Interviewer: What is the target?

Designer: Serine acetyltransferase, an enzyme of cysteine biosynthesis; this sequence may be just one domain of it.

Interviewer: Here is the target sequence: MTFQVDIHPAAKIGRGIMLDHATGIVVGETAVIENDVSILQSVTLGGTGKSGGDRHPKIREGVMIGAGAKILGNIEVGRGAKIGAGSVVLQPVPPHTTAAGVPARIVGKPDSDKPSMDMDQHFKRY

And here is the starting design, an 87-residue minibinder: SESAEERFERAFRRALERLREEDEDVRPLRVESPKPGEVRGNRGLKMYPFRIDGREYGVLTPSDIDEAELREMLERLLRRLVRRLRQ

Modelled complex:
Amino acid sequence: MTFQVDIHPAAKIGRGIMLDHATGIVVGETAVIENDVSILQSVTLGGTGKSGGDRHPKIREGVMIGAGAKILGNIEVGRGAKIGAGSVVLQPVPPHTTAAGVPARIVGKPDSDKPSMDMDQHFKRY
Amino acid sequence: SESAEERFERAFRRALERLREEDEDVRPLRVESPKPGEVRGNRGLKMYPFRIDGREYGVLTPSDIDEAELREMLERLLRRLVRRLRQ
């Protein structure tokens, strides 16, 4: 059993990271992957430009990243977010939301099944 | 006396036993013994491949994780995986 996983030694990797069918995963030098993140095949956590410095994504706790997603730049993917397969994520993703598409947009919150009212009230307070 | 593989296998088995005690429906899953490996070019991480129902998974963890932490991590991870597979 062989995984093709390329994680730069400087990337900050948490605990309990699950790789599901994982081949072709690339994680850049300044990326952060927090605890309990799940990553499917062909995912890239990389940069968008030629500059150095802090330039790679920050993946918060419990995020699930679908197959073929490209998350590019020093952007945050919030706790518990889900990234749809094949998505190109170029902007931050709020916690507990789903982002999908090329370029990715917010396409759902868990409220499609349930408590949108709590999220709406929380959202309005900003 | 004890290899990283032996520690992982023991932690993995204990985590599975805990899940089976908590949720009788865990039994239908076929789980094959894991065999630890290294992440290429990253000595701070270990990857522990395993299979459930013919599908390959891997868990990444810091190389210096102790056994109690490893077991707790595996319990959370496997619980999430089992829940996902049933949906």
């Amino acid at each position: 059993m062989t995984f093709q996983v390329d994680i730069h030694p400087a990337a900050k990797i948490g605990r309990g990271i699950m790789l599901d069918h994982a081949t072709g995963i690339v994680v850049g030098e300044t990326a952060v992957i927090e605890n309990d993140v799940s990553i499917l095949q062909s995912v890239t956590l990389g940069g968008t430009g030629k500059s150095g410095g802090d330039r790679h994504p920050k993946i918060r706790e419990g995020v699930m990243i679908g197959a073929g997603a490209k998350i590019l730049g020093n952007i945050e993917v919030g706790r518990g977010a889900k990234i749809g397969a094949g998505s190109v994520v170029l902007q931050p993703v709020p916690p507990h939301t789903t982002a999908a598409g090329v370029p990715a947009r917010i396409v759902g919150k868990p409220d499609s099944d349930k408590p949108s009212m709590d999220m709406d009230q929380h959202f309005k307070r900003y | 006396s004890e290899s990283a593989e032996e520690r992982f296998e023991r932690a993995f088995r204990r985590a599975l036993e805990r899940l089976r005690e908590e949720d009788e429906d865990v039994r239908p899953l076929r789980v094959e013994s894991p065999k630890p490996g290294e992440v290429r070019g990253n000595r701070g991480l270990k990857m522990y491949p395993f299979r459930i129902d013919g599908r390959e998974y891997g868990v990444l963890t810091p190389s210096d994780i102790d056994e109690a932490e490893l077991r707790e991590m595996l319990e959370r991870l496997l619980r999430r995986l089992v829940r996902r597979l049933r949906q």

Where is the site?

Designer: Mainly near the target's N-terminus, around the strand I17, M18 and L19 and neighbouring loops. The binder's second strand pairs with that strand, while its first strand and second helix pack alongside. All structures and binding effects here are computed, and only experiments could confirm them.

Interviewer: The first candidate has Y57S and E69R. In the second strand, Y57 rests against target D20; in the second helix, E69 forms a salt bridge with target R15.

Designer: It is a poorer predicted binder, with no reliable placement. Facing R15 with another positive charge may hurt, as may removing the aromatic ring. The starting design remains the running best.

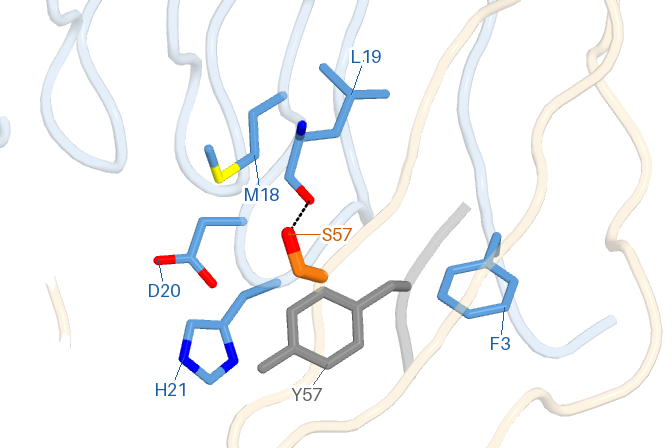
Y57S near target L19 and D20, with the old side chain gray, the new one orange and target residues blue. Only one of the repeated predictions is pictured each time, with dashes for its possible hydrogen bonds; the description keeps to bonds found in a majority of the models.

Interviewer: What about I65E and L81F? Loop residue I65 touches target R15, and helix residue L81 touches target M18.

Designer: Predicted binding is about the same, so neither is kept. E65 gains a salt bridge to R15 as E69 loses its own, apparently an even trade. F81 still meets M18.

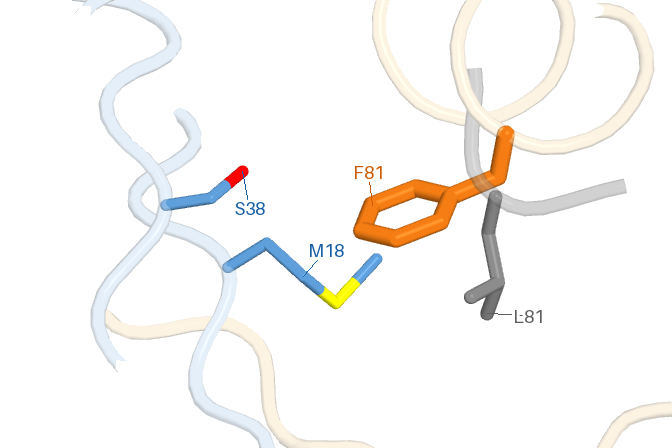
L81F beside target M18 and S38.

Interviewer: And R40K with R84K? Loop residue R40 grazes target D6, while R84 in the helix lies against target M64.

Designer: They leave predicted binding essentially unchanged and are set aside. K40 brushes target V5 and I7, and K84 pairs with target D20. Keeping both positive charges probably limits the effect.

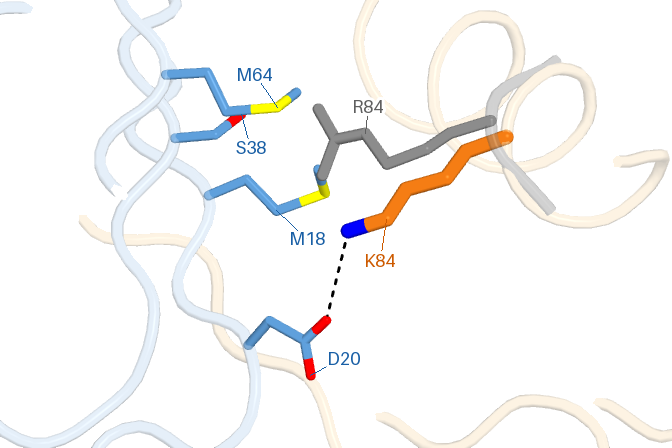
R84K with target M18, D20 and M64.

Interviewer: How about M47L and V59R? M47, in the first strand, packs against target F3 and L19; V59, in the second, skims target G16 and I17.

Designer: The pair is predicted to weaken binding greatly and is dropped. No dependable pose emerges. Branched leucine may fit worse than flexible methionine, or arginine may crowd the paired strands.

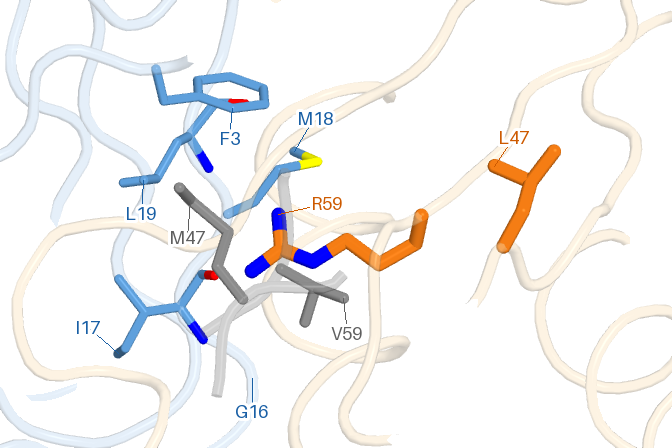
M47L and V59R, laid onto the earlier design's pose, near target F3, I17 and L19.

Interviewer: Now F50Y and E56D. First-strand F50 has no lasting target contact. Second-strand E56 touches target M1 and shares a backbone hydrogen bond with target H21.

Designer: This is a poorer predicted binder, so it goes no further. D56 keeps the backbone bond but loses M1, perhaps because aspartate is shorter. Y50 stays off the target, though it could affect the fold.

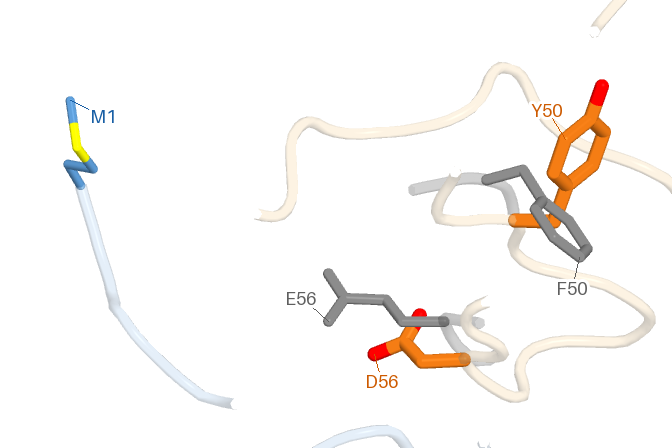
E56D and F50Y with target M1.

Interviewer: What of E69D and R80Y? E69 pairs with target R15, and helix residue R80 lightly touches target D36, S38 and G62.

Designer: They are predicted to weaken binding and are discarded. D69 keeps the salt bridge, but Y80 finds no steady partner and R84 leaves target M64. Losing a positive charge near acidic D36 may matter.

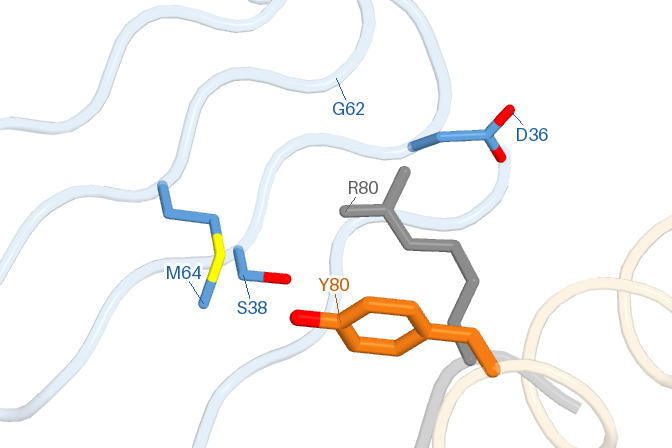
R80Y near target D36 and S38.

Interviewer: Take R40H and L77V. R40 grazes target D6, and helix residue L77 covers target G16 and M18.

Designer: This is a better predicted binder and becomes the running best, with both edits carried forward. V77 retains those contacts, while H40 makes no steady ones. Binder N42 gains a hydrogen bond to the backbone of target I7, though L60 loses target L19. Smaller valine might let the helix settle, but neither edit is isolated.

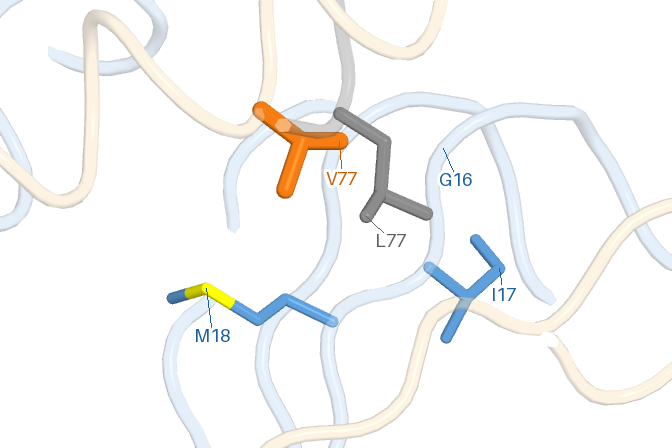
L77V beside target G16 and M18.

Interviewer: From there, P49V and L81I? First-strand P49 touches target M1 and F3, and L81 sits on target M18.

Designer: Predicted binding hardly moves, and the running best stands. V49 retains F3 and I81 retains M18, although some contacts around target I7 disappear. Both positions seem to tolerate these nonpolar substitutes.

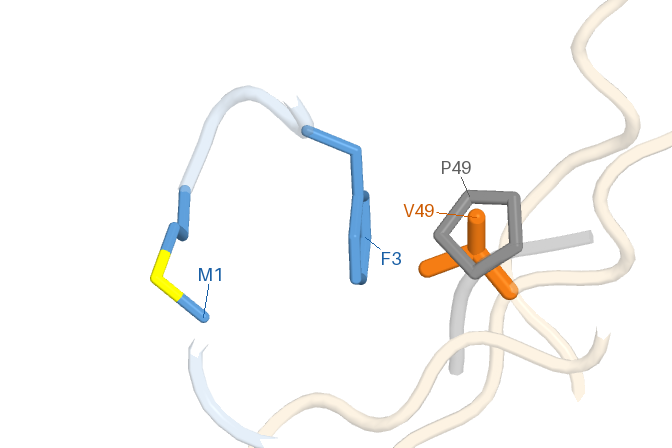
P49V with target M1 and F3.

Interviewer: And E69N with R80K? E69 has its salt bridge to target R15, and R80 now has one to target D36.

Designer: There is no real change in predicted binding, so neither stays. N69 hydrogen-bonds to R15, and K80 to target S38 and the D36 backbone. Those bonds may compensate for the lost salt bridges.

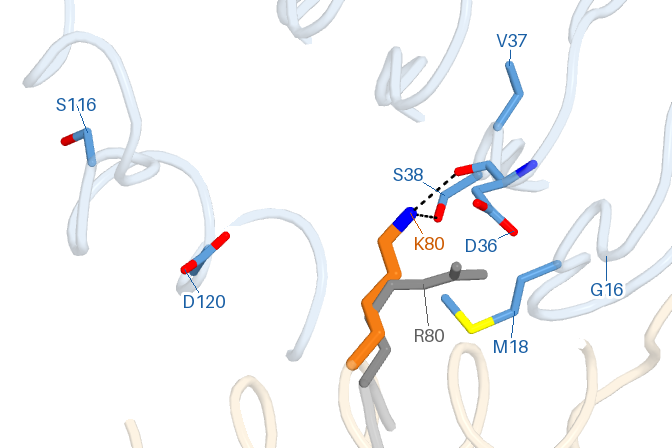
R80K near target D36 and S38.

Interviewer: What happens with I65L and E69A? Both old residues meet target R15, by packing and by a salt bridge respectively.

Designer: Together they are predicted to strengthen binding, giving a new running best. L65 lies against R15, A69 only brushes it, and binder T61 gains a hydrogen bond to target G16's backbone. The salt bridge appears dispensable. Alanine also suits a helix, but the credit belongs to the pair.

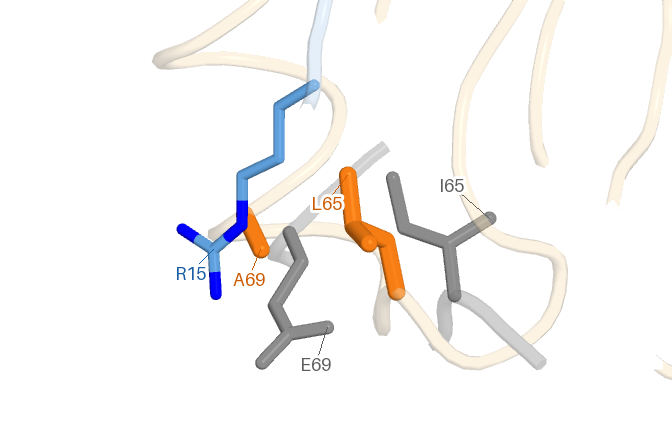
I65L and E69A around target R15.

Interviewer: Consider Y57Q and R76W. Y57 leans on target D20, while helix residue R76 packs against target D36 and forms a salt bridge with it.

Designer: That is a much poorer predicted binder, and it is rejected. The pose shifts; Q57 hydrogen-bonds to D20, but W76 has no stable partner. Losing the charge pair is a plausible cause, as is losing the tyrosine.

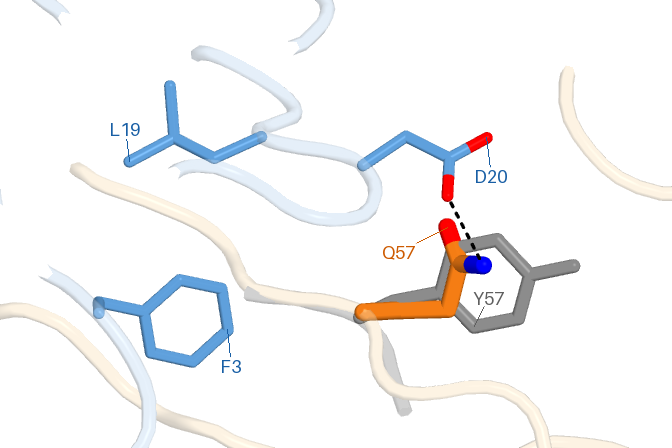
Y57Q beside target L19 and D20.

Interviewer: What about R76H with R84M? R76 pairs with target D36; R84 pairs with target D20 and touches target M64.

Designer: They are predicted to weaken binding sharply, so the running best holds. H76 hydrogen-bonds to D36, and M84 packs against target M18 and M64. These contacts seem poor replacements for salt bridges to the aspartates.

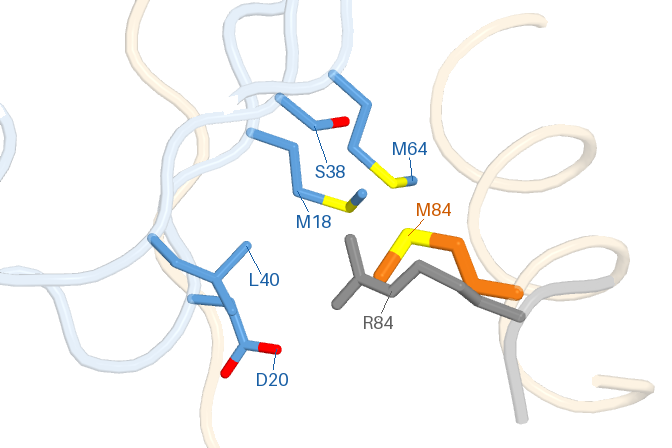
R84M among target M18, D20 and M64.

Interviewer: And P49G with R76Y? P49 rests on target F3, and R76 pairs with target D36.

Designer: Predicted binding weakens greatly, and both are dropped. G49 loses F3, and Y76 touches D36 without a charge to offer. Binder H40 gains backbone bonds, but T61 loses its bond to target G16. The missing salt bridge may contribute, and glycine may loosen the strand.

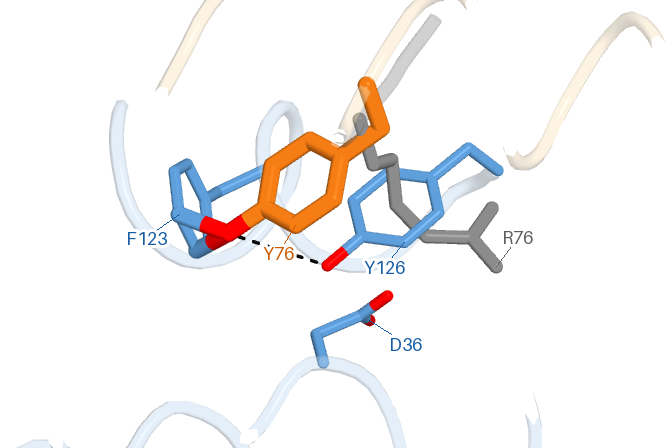
R76Y with target D36, F123 and Y126.

Interviewer: Now P49V with P62L. P49 touches target F3, while second-strand P62 nestles against target G14 and R15.

Designer: This is a far poorer predicted binder and is not kept. The pose moves, with V49 still on F3 but L62 only skimming target I13. P49V was tolerated earlier, so suspicion falls on losing the compact, rigid proline at 62.

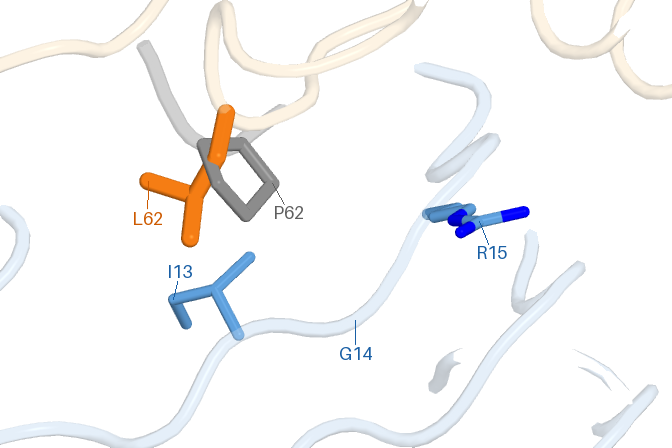
P62L beside target I13, G14 and R15.

Interviewer: How do E56R and L60R fare? E56 touches target M1 and F3. Second-strand L60 packs against target I7 and I13 and bonds to target I17, backbone to backbone.

Designer: They are predicted to weaken binding severely and are abandoned. The binder has no convincing placement. Burying arginine among isoleucines is probably costly, though the charge reversal at 56 may contribute.

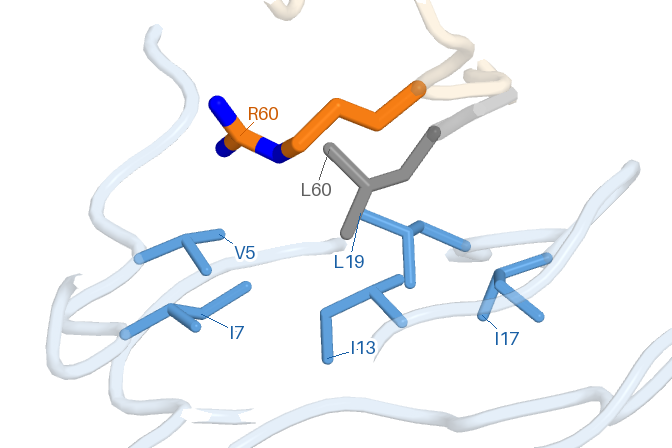
L60R, laid onto the earlier design's pose, among target I7, I13 and I17.

Interviewer: And M47F with P62H? M47 contacts target F3 and L19, and P62 contacts target G14 and R15.

Designer: It is a much poorer predicted binder, again without a reliable pose, and neither edit stays. Either larger ring could crowd a close fit, but that is inference.

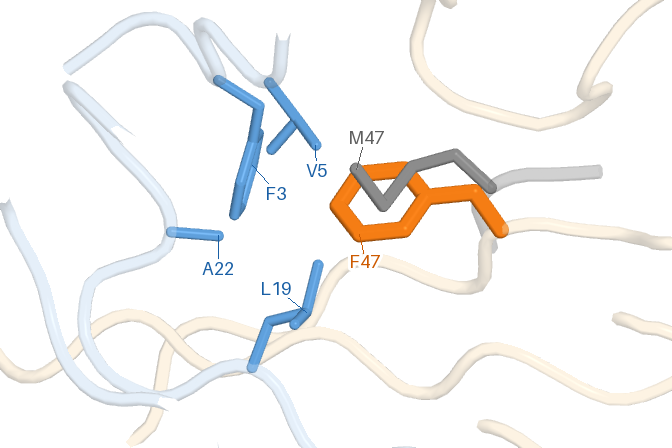
M47F near target F3, V5 and L19.

Interviewer: What about G58Y and R83E? Second-strand G58 shares a backbone hydrogen bond with target L19. Helix residue R83 has no steady target contact.

Designer: The pair is predicted to strengthen binding and becomes the running best. Y58 keeps the backbone bond and packs against target F3, L19, H21 and A22, while E83 stays clear. Binder E38 and H40 gain backbone bonds to the target's N-terminal residues, although R55, E56 and Y57 lose contacts. Tyrosine plausibly fills space that glycine left empty, but it is not tested alone.

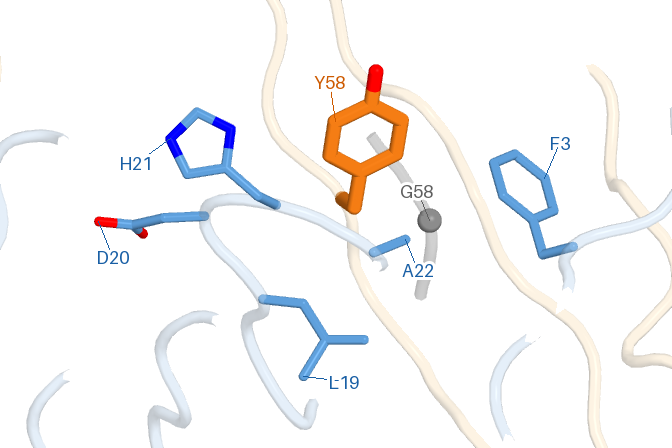
G58Y among target F3, L19, H21 and A22.

Interviewer: Then R76E and R80D? Both arginines form salt bridges with target D36. R80 also touches target M18 and hydrogen-bonds to target G16, D36 and S38.

Designer: This candidate is a poorer predicted binder and is set aside. E76 pairs with target R15 but sits near the like charge of D36, and D80 barely reaches M18. Repulsion and the loss of R80's network probably outweigh the new salt bridge.

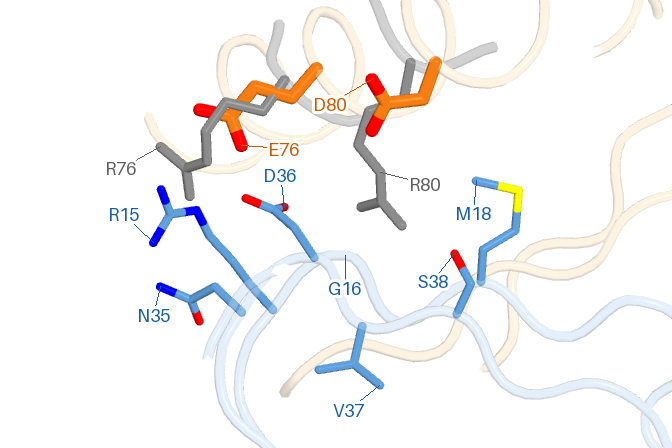
R80D and R76E near target R15, M18 and D36.

Interviewer: Which design is best overall?

Designer: The one carrying R40H, G58Y, I65L, E69A, L77V and R83E. It is a far better predicted binder than the start, with a confidently modelled interface. Its sequence is: SESAEERFERAFRRALERLREEDEDVRPLRVESPKPGEVHGNRGLKMYPFRIDGREYYVLTPSDLDEAALREMLERVLRRLVERLRQ

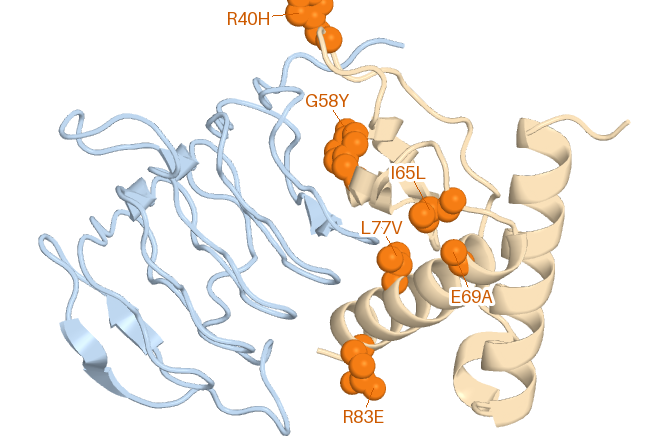
The whole final complex, with the target pale blue, the binder pale orange and side chains that differ from the start as orange spheres.

Interviewer: So what does this target want from a binder?

Designer: The predictions favor a strand paired with target I17 and L19 through binder positions 60 and 58, with nonpolar packing around it. That means an aromatic at 58, flexible methionine at 47 against target F3 and L19, and leucines at 45 and 60 against target I7. Compact P62 and nonpolar L65 suit target R15, which seems not to need an acidic partner at 69.

On the helix, they favor small V77 against target G16, a hydrophobic residue at 81 on target M18, and positive side chains at 76, 80 and 84 facing target D36 and D20. They disfavor arginine at 59 or 60, larger residues at 62, replacing M47 or R76, and acids beside target D36. Since the edits came in pairs, each single-position preference remains an inference.